# Side-chain replacements in a minibinder against a bacterial DUF1499 protein

The target was a bacterial protein containing a DUF1499 domain, and the sequence used may represent just one domain of it.

Target sequence: MKRMTPEEASTYLGIQHDGGLSPCPEMPNAVCSYFPKDQRHFLEPISFEGTEDSAKERLKAIAASLSGTSLVSEDGPYLHFEFQTFFFKAIDDVEFLIDEEKQMIHFRSASREGYWDMGKNSRRMKKIKDLFQSIQV

The binder was a helical miniprotein of 64 residues.

Starting design: YVKRIIDEIIEIFGDDDPKIVAKLRKVKAAKNPLEELKKFFRDNRKDIGATEEEVQYIIDLLNQ

Folding the sequences together gives this model.
Amino acid sequence: MKRMTPEEASTYLGIQHDGGLSPCPEMPNAVCSYFPKDQRHFLEPISFEGTEDSAKERLKAIAASLSGTSLVSEDGPYLHFEFQTFFFKAIDDVEFLIDEEKQMIHFRSASREGYWDMGKNSRRMKKIKDLFQSIQV
Amino acid sequence: YVKRIIDEIIEIFGDDDPKIVAKLRKVKAAKNPLEELKKFFRDNRKDIGATEEEVQYIIDLLNQ
């Protein structure tokens, strides 16, 4: 089983050529919403009501309330946060791609290296989803 | 050092796993938290939904 280096992991970041987010790595250290057939990593996208801008600002506020986060980039419907933890040492990349037309937020949350994340990427994304949906206007 | 690791693990499990979090708090207060943490992962593997390989990965990290 081949683990990625941080450099290899970084090549998967951003909006890809097909307009979506990258698939998850093979390891049990990621979740994604764009690939429902990858059931080991799949989580449903976040549904929302409103504009792209309102969804972005809400995600940014939620992420800022979580420990260890940094906003790395923002480009139109796209957001990229890094989460850093003490024990695992790896950076987790959390990406959001907002689809205003479908009123859904796609995401990819993955550790740049390692094997098992103890479910932290999944639990973090579920927490973000819960916070996002509990404060809808 | 080890207690900081335990705090991070408690945060990962959060409010969704109160029995697991309670056990981790006891591990943190133990006389030898590192050995109790390794024992925790071995003894509670099925409750946390982990494979044997996943638990061994964490134990190997703790041994480094």

The site on the target consisted mainly of two loops rich in aromatic residues, one running from T85 to K89 and the other from G114 to M118. Around them lay target R3, P28 and S67, also in loops, and K120 and R123 in a helix. The binder faced this surface chiefly with helices 1 and 4.

All structures and binding effects described here were computed, so experiments might show something different. Each mutant was made from, and compared with, the best design up to that point, called the baseline.

## I5V

Binder I5, in helix 1, lay against target F86 and F87. As a result of I5V, predicted affinity was neither gained nor lost. Valine still reached both rings, which suggested that the extra carbon of isoleucine contributed little. The baseline kept I5.

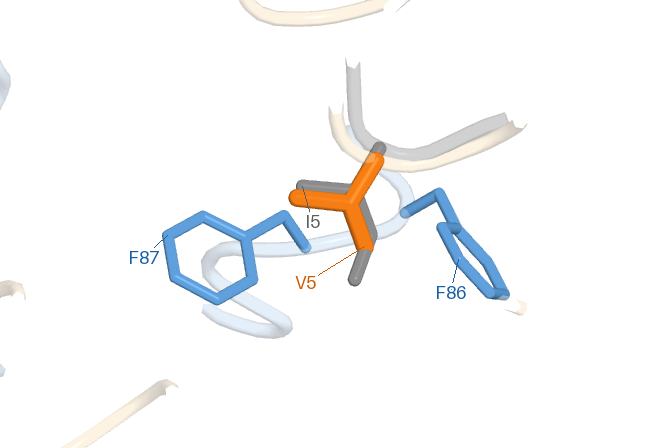
Binder I5V beside target F86 and F87, with the old side chain in gray, the new one in orange and target residues in blue. Here and below, any dashes link polar atoms that lie close in one sampled model; the text goes by what most predictions agree on, which may be fewer bonds.

## F41D

Binder F41, in helix 3, touched target M118. Introduced into this binder, F41D was a severe setback for predicted binding and was dropped. The mutant could not be placed reliably on the target. Burying a charge is costly, so aspartate may have disturbed either the nonpolar interface or the packing of the binder's own helices.

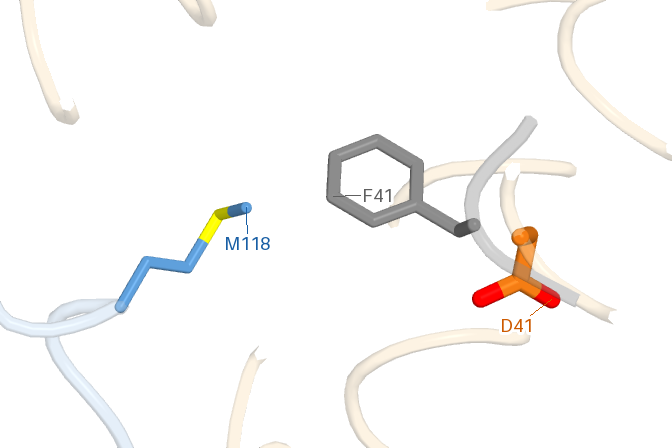
Binder F41D and target M118.

## R4K

Binder R4, in helix 1, rested on target F86. R4K left the design an equally good binder in the model, and arginine stayed. Lysine made the same contact, probably because both residues offer a long aliphatic stem that can lie along a ring while the charged tip stays in water.

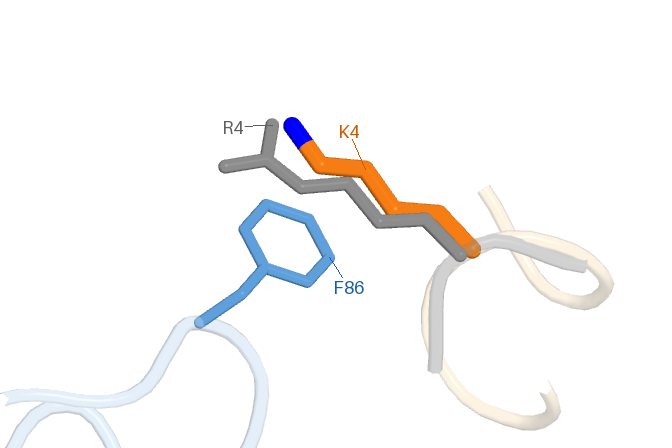
Binder R4K next to target F86.

## E8F and E53W

Binder E8, in helix 1, lay against target T85, F86 and F87 and hydrogen-bonded to the backbone of both phenylalanines. Binder E53, in helix 4, touched target Y115. In our computational screen, E8F with E53W was predicted to weaken binding greatly, and the pair was discarded.

No dependable binding pose emerged. A phenylalanine side chain cannot make the hydrogen bonds that E8 made, which was a plausible cause, but the bulky tryptophan could also have contributed.

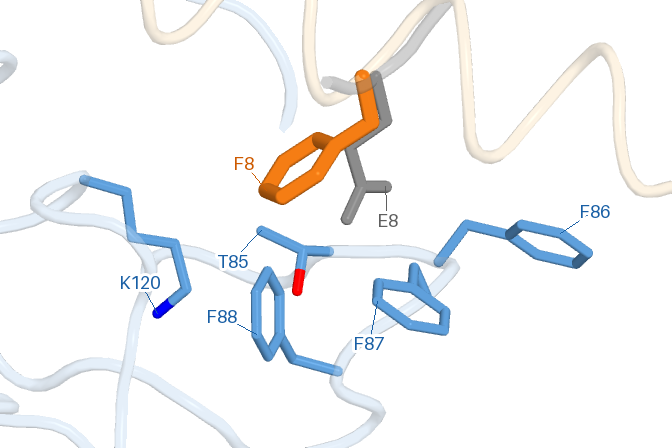
Binder E8F, laid onto the earlier design's pose, with target T85, F86, F87, F88 and K120.

## E54I and L62I

Both positions were in binder helix 4, where E54 met target P28, Y115 and W116, and L62 met target F87. If the binder took on E54I and L62I, its engagement with the target was expected to be badly impaired, so neither was kept.

The model found no convincing arrangement of the complex. Isoleucine branches close to the backbone and suits a helix less well than glutamate or leucine, which may have mattered at either position.

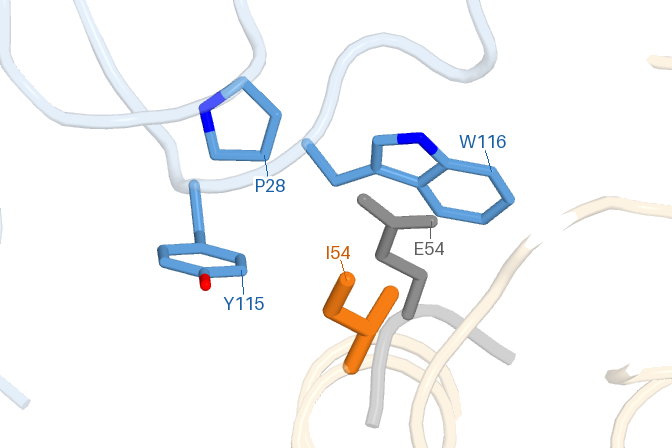
Binder E54I with target P28, Y115 and W116.

## F41K

This replacement put lysine in place of binder F41, the helix 3 ring next to target M118. With F41K in place, the binder appeared to fall far below the baseline in predicted binding, and F41 was retained. Its position on the target was again uncertain. Since both signs of charge had fared poorly, the likelier problem was the loss of a large nonpolar group.

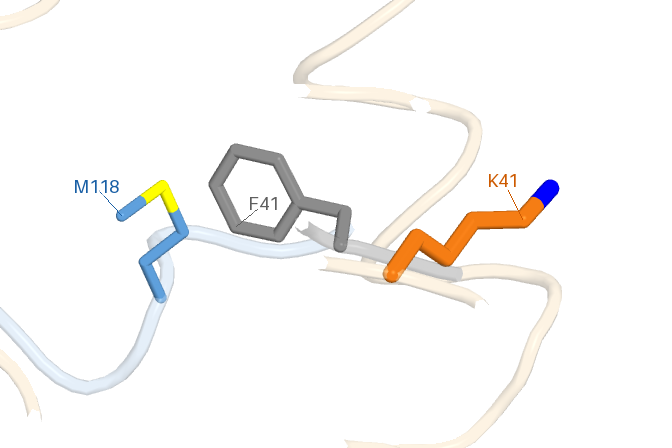
Binder F41K, laid onto the earlier design's pose, near target M118.

## I5A

Alanine cut binder I5, which contacted target F86 and F87, down to a methyl group. As a result of I5A, computed affinity stayed about the same, and the baseline stood. A5 still touched target F87 but no longer reached F86. Together with I5V, this implied that position 5 needed little bulk.

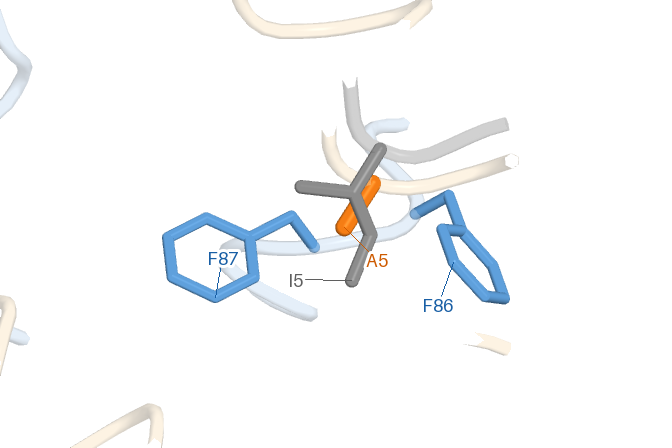
Binder I5A beside target F86 and F87.

## Y1Q

Binder Y1, in the loop at the N-terminus, leaned on target F86. Introduced into this binder, Y1Q was a large improvement for predicted binding, and the mutant became the new baseline.

Glutamine only grazed target F86, so its own contacts did not explain the gain. One possibility was that removing the terminal ring let helix 1 settle better against the loop. Contact between aromatic residues had evidently been no guarantee of benefit.

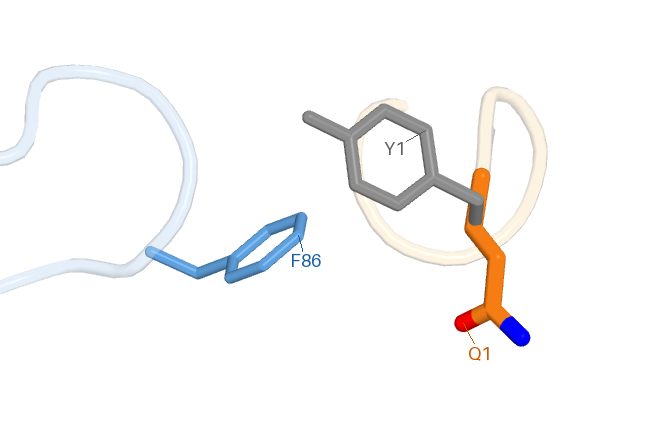
Binder Y1Q and target F86.

## R4D and Y57F

Binder R4 rested on target F86. Binder Y57, in helix 4, contacted target R3, G114, Y115 and W116 and hydrogen-bonded to the backbone of Y115. R4D with Y57F left the design a much weaker binder in the model, and both were rejected.

The mutant had no trustworthy pose. Phenylalanine lacked the hydroxyl needed for that hydrogen bond, while aspartate shortened position 4 and reversed its charge. Either change, or both, could have been responsible.

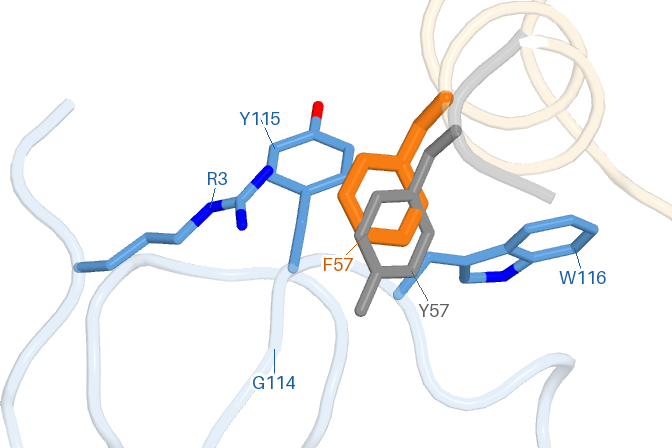
Binder Y57F with target R3, G114, Y115 and W116.

## D17E

Binder D17, in a loop, formed a salt bridge with target R123. In our computational screen, D17E was predicted to leave binding essentially unchanged, so aspartate remained. Glutamate formed the same bridge, presumably because the loop and the flexible arginine could absorb the added length.

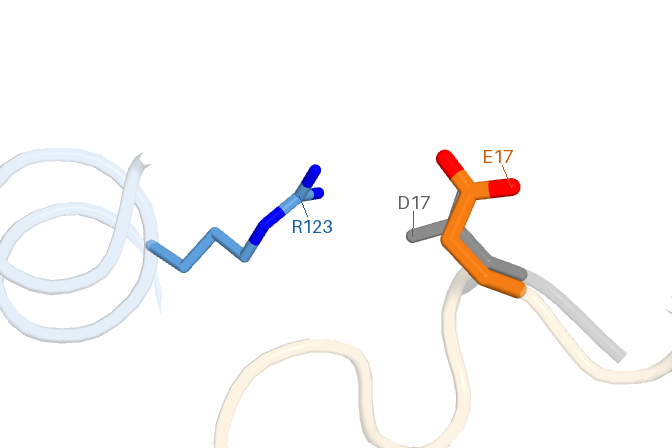
Binder D17E facing target R123.

## L61F

In the Y1Q baseline, binder L61 in helix 4 sat against target F87 and F88. If the binder took on L61F, its engagement was predicted to be impaired, and leucine was kept.

F61 touched only target F88. Binder F41 picked up target W116, but binder I5, I58 and L62 lost their contacts with target F86, F88 and F87, respectively. The larger, rigid ring seemed to have pushed neighboring side chains out of register with the loop.

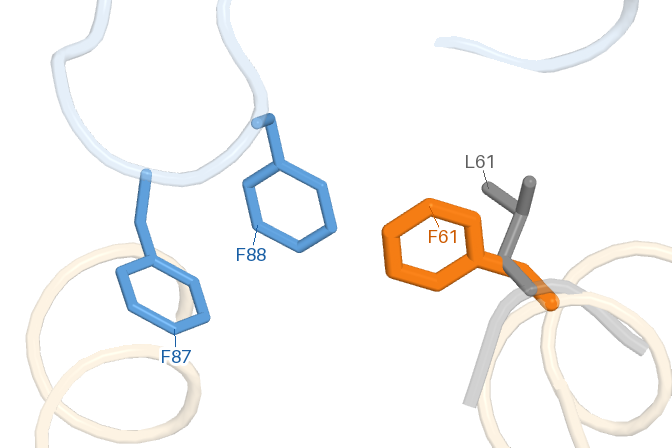
Binder L61F with target F87 and F88.

## F41R

Here arginine replaced binder F41, which still touched target M118. With F41R in place, the binder was predicted to underperform the baseline by a wide margin, and it was set aside. No reliable complex was obtained. Even this large side chain could not stand in for the ring, supporting the inference that position 41 tolerated charge poorly.

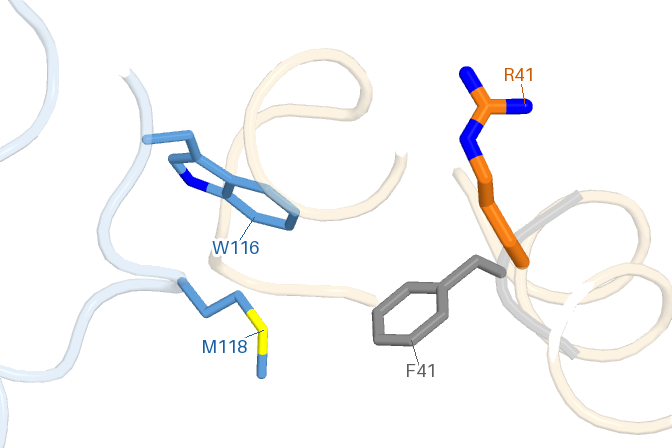
Binder F41R, laid onto the earlier design's pose, with target W116 and M118.

## E54M and I58L

These residues lay a turn apart in binder helix 4. In the baseline, E54 touched target Y115 and W116, while I58 touched target F87, F88, W116 and M118. As a result of E54M and I58L, predicted affinity was gained, and the mutant became the baseline, carrying Y1Q with it.

M54 kept both aromatic partners and also reached target P28, while L58 kept all its predecessor's partners except F88. Elsewhere, binder I9 gained target F87, binder I12 gained target F88, and binder I48 gained target W116. Binder I12 and F41 both left target M118, and binder E8 lost a hydrogen bond it had made to target T85.

Methionine is nonpolar and unbranched, so it plausibly fitted among the rings better than glutamate or isoleucine, and leucine may have eased the repacking. Neither replacement was tested alone, so the credit belonged to the pair.

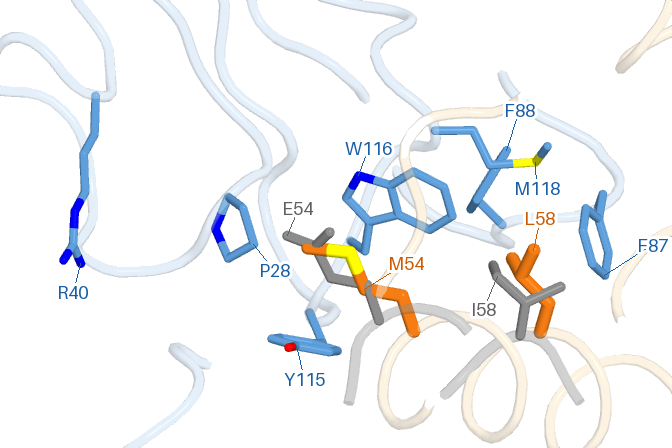
Binder E54M and I58L among target P28, F87, F88, Y115, W116 and M118.

## I9F

Binder I9, in helix 1, now contacted target F87 and M118. Introduced into this binder, I9F was a setback for predicted binding and was not adopted.

F9 kept both partners. Binder I12 and F41 returned to target M118 and binder E8 regained its bond to target T85, but binder I48 lost target W116. The ring may have been too bulky for the newly repacked interface, even though it restored some earlier contacts.

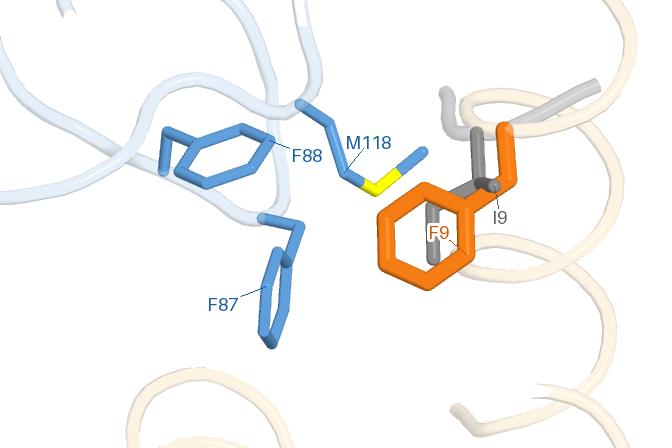
Binder I9F with target F87, F88 and M118.

## E8Q

Binder E8 lay along target T85, F86 and F87, hydrogen-bonding to the backbone of the last two. E8Q left the design a far weaker binder in the prediction, so glutamate stayed.

Q8 kept the backbone hydrogen bonds, but its packing was confined to target F86. A charged carboxylate generally accepts hydrogen bonds from backbone NH groups more strongly than a neutral amide does. The charge itself therefore seemed important, which also fitted the result for the mutant containing E8F.

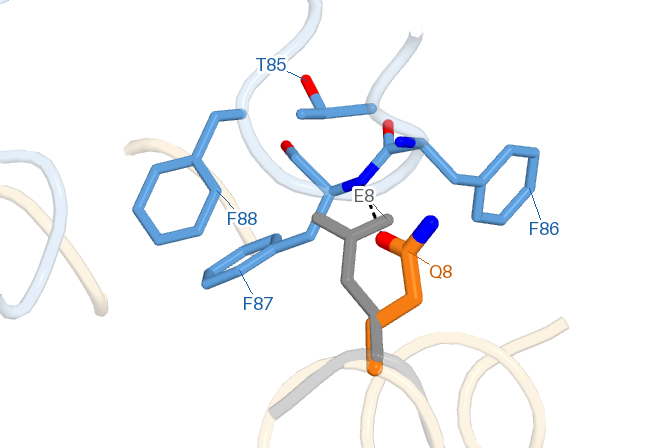
Binder E8Q along target T85, F86, F87 and F88.

## Y57M

Binder Y57 spanned target R3, G114, Y115 and W116 and bonded to the backbone of Y115. In our computational screen, Y57M was predicted to weaken binding sharply, and tyrosine was retained.

M57 touched only target Y115 and made no hydrogen bond, while binder F41 regained target M118. Tyrosine probably served by combining a broad ring with a well-placed hydroxyl. The earlier Y57F mutant was consistent with this, though R4D prevented it from isolating the hydroxyl's role.

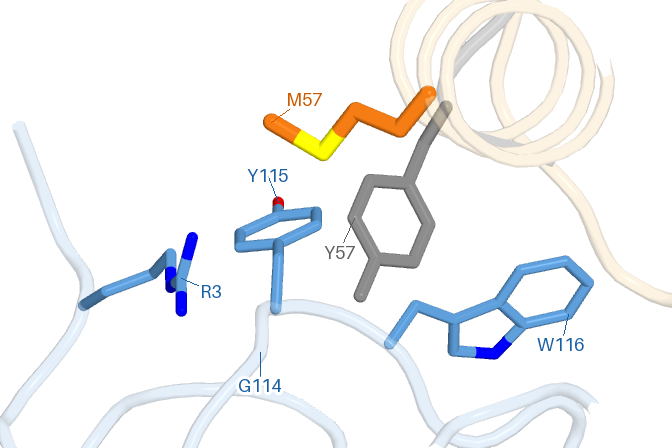
Binder Y57M with target R3, G114, Y115 and W116.

## E53D and L58M

In binder helix 4, E53 touched target Y115, and L58 sat among target F87, W116 and M118. If the binder took on E53D and L58M, its engagement was expected to be impaired, so the baseline was unchanged.

D53 still touched target Y115, and M58 added target F88 to leucine's partners. Binder F41 regained target M118, while binder I9 lost target F87. These contacts offered no clear explanation. Aspartate's poor fit to helices or methionine's greater flexibility might have carried a cost.

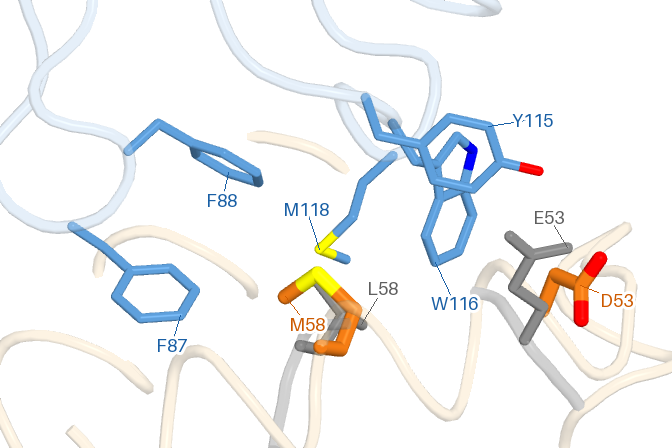
Binder E53D and L58M with target F87, F88, Y115, W116 and M118.

## E11Y and L58Q

Binder E11, in helix 1, hydrogen-bonded to target S67, and binder L58 contacted target F87, W116 and M118. With E11Y and L58Q in place, the binder was predicted to trail the baseline badly, and neither was carried forward.

Y11 lay on target F86 without the bond to S67, and Q58 retained only target W116. Helix 1 appeared to have shifted: binder R4 and I5 left their former partners for target F88, and binder D7 met target F87. A polar amide in a nonpolar patch was a plausible cause, although E11Y could have shared the blame.

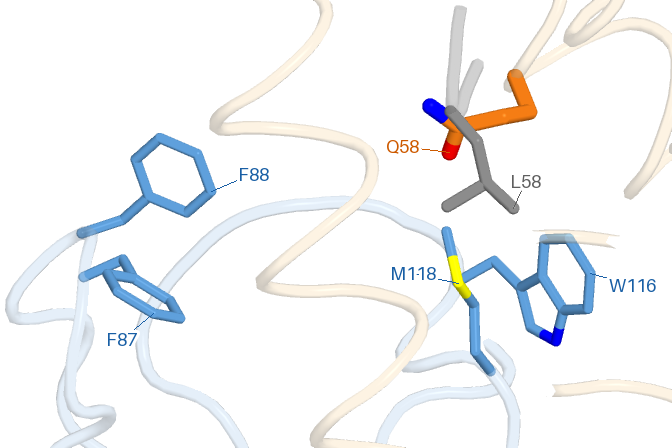
Binder L58Q with target F87, F88, W116 and M118.

## The final design

The best design overall carried Y1Q, E54M and I58L. It was predicted to bind far better than the starting design, with a confidently modelled interface.

Final design: QVKRIIDEIIEIFGDDDPKIVAKLRKVKAAKNPLEELKKFFRDNRKDIGATEEMVQYLIDLLNQ

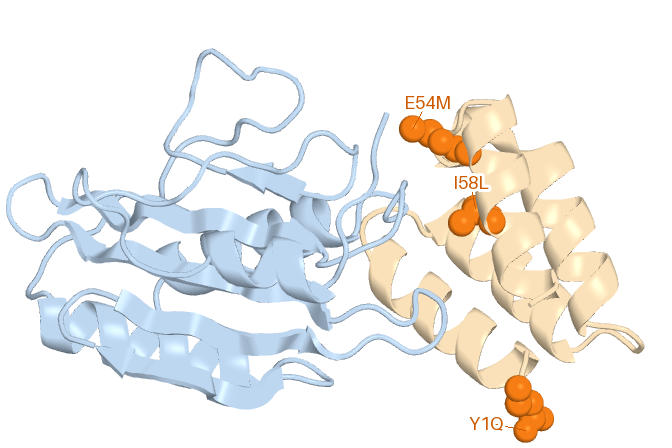
The whole final complex, with the target in pale blue, the binder in pale orange and the side chains that differ from the start as orange spheres.

## What this target wanted from a binder

The predictions favored a polar anchor at each of the two target loops. Binder position 8 needed glutamate against the backbone of target F86 and F87, where even glutamine fell well short. Binder position 57 needed tyrosine, lying against target G114 to W116 and bonding to the backbone of Y115.

Around these anchors, the model preferred medium-sized nonpolar side chains: binder I9 and L61 against target F87, and the pairing of binder M54 and L58 around target W116. It also favored keeping binder F41, perhaps to support the fold, since that residue no longer touched the target in the final design. The edges were more forgiving, accepting arginine or lysine at binder position 4, smaller nonpolar residues at 5, and either acid at 17 opposite target R123. Glutamine was strongly preferred to tyrosine at position 1.

The predictions argued against charge at binder position 41, aromatic bulk at 9 or 61, and removal of either anchor. On weaker evidence from paired replacements, they also discouraged a polar residue at 58 and isoleucine at 54 and 62 together.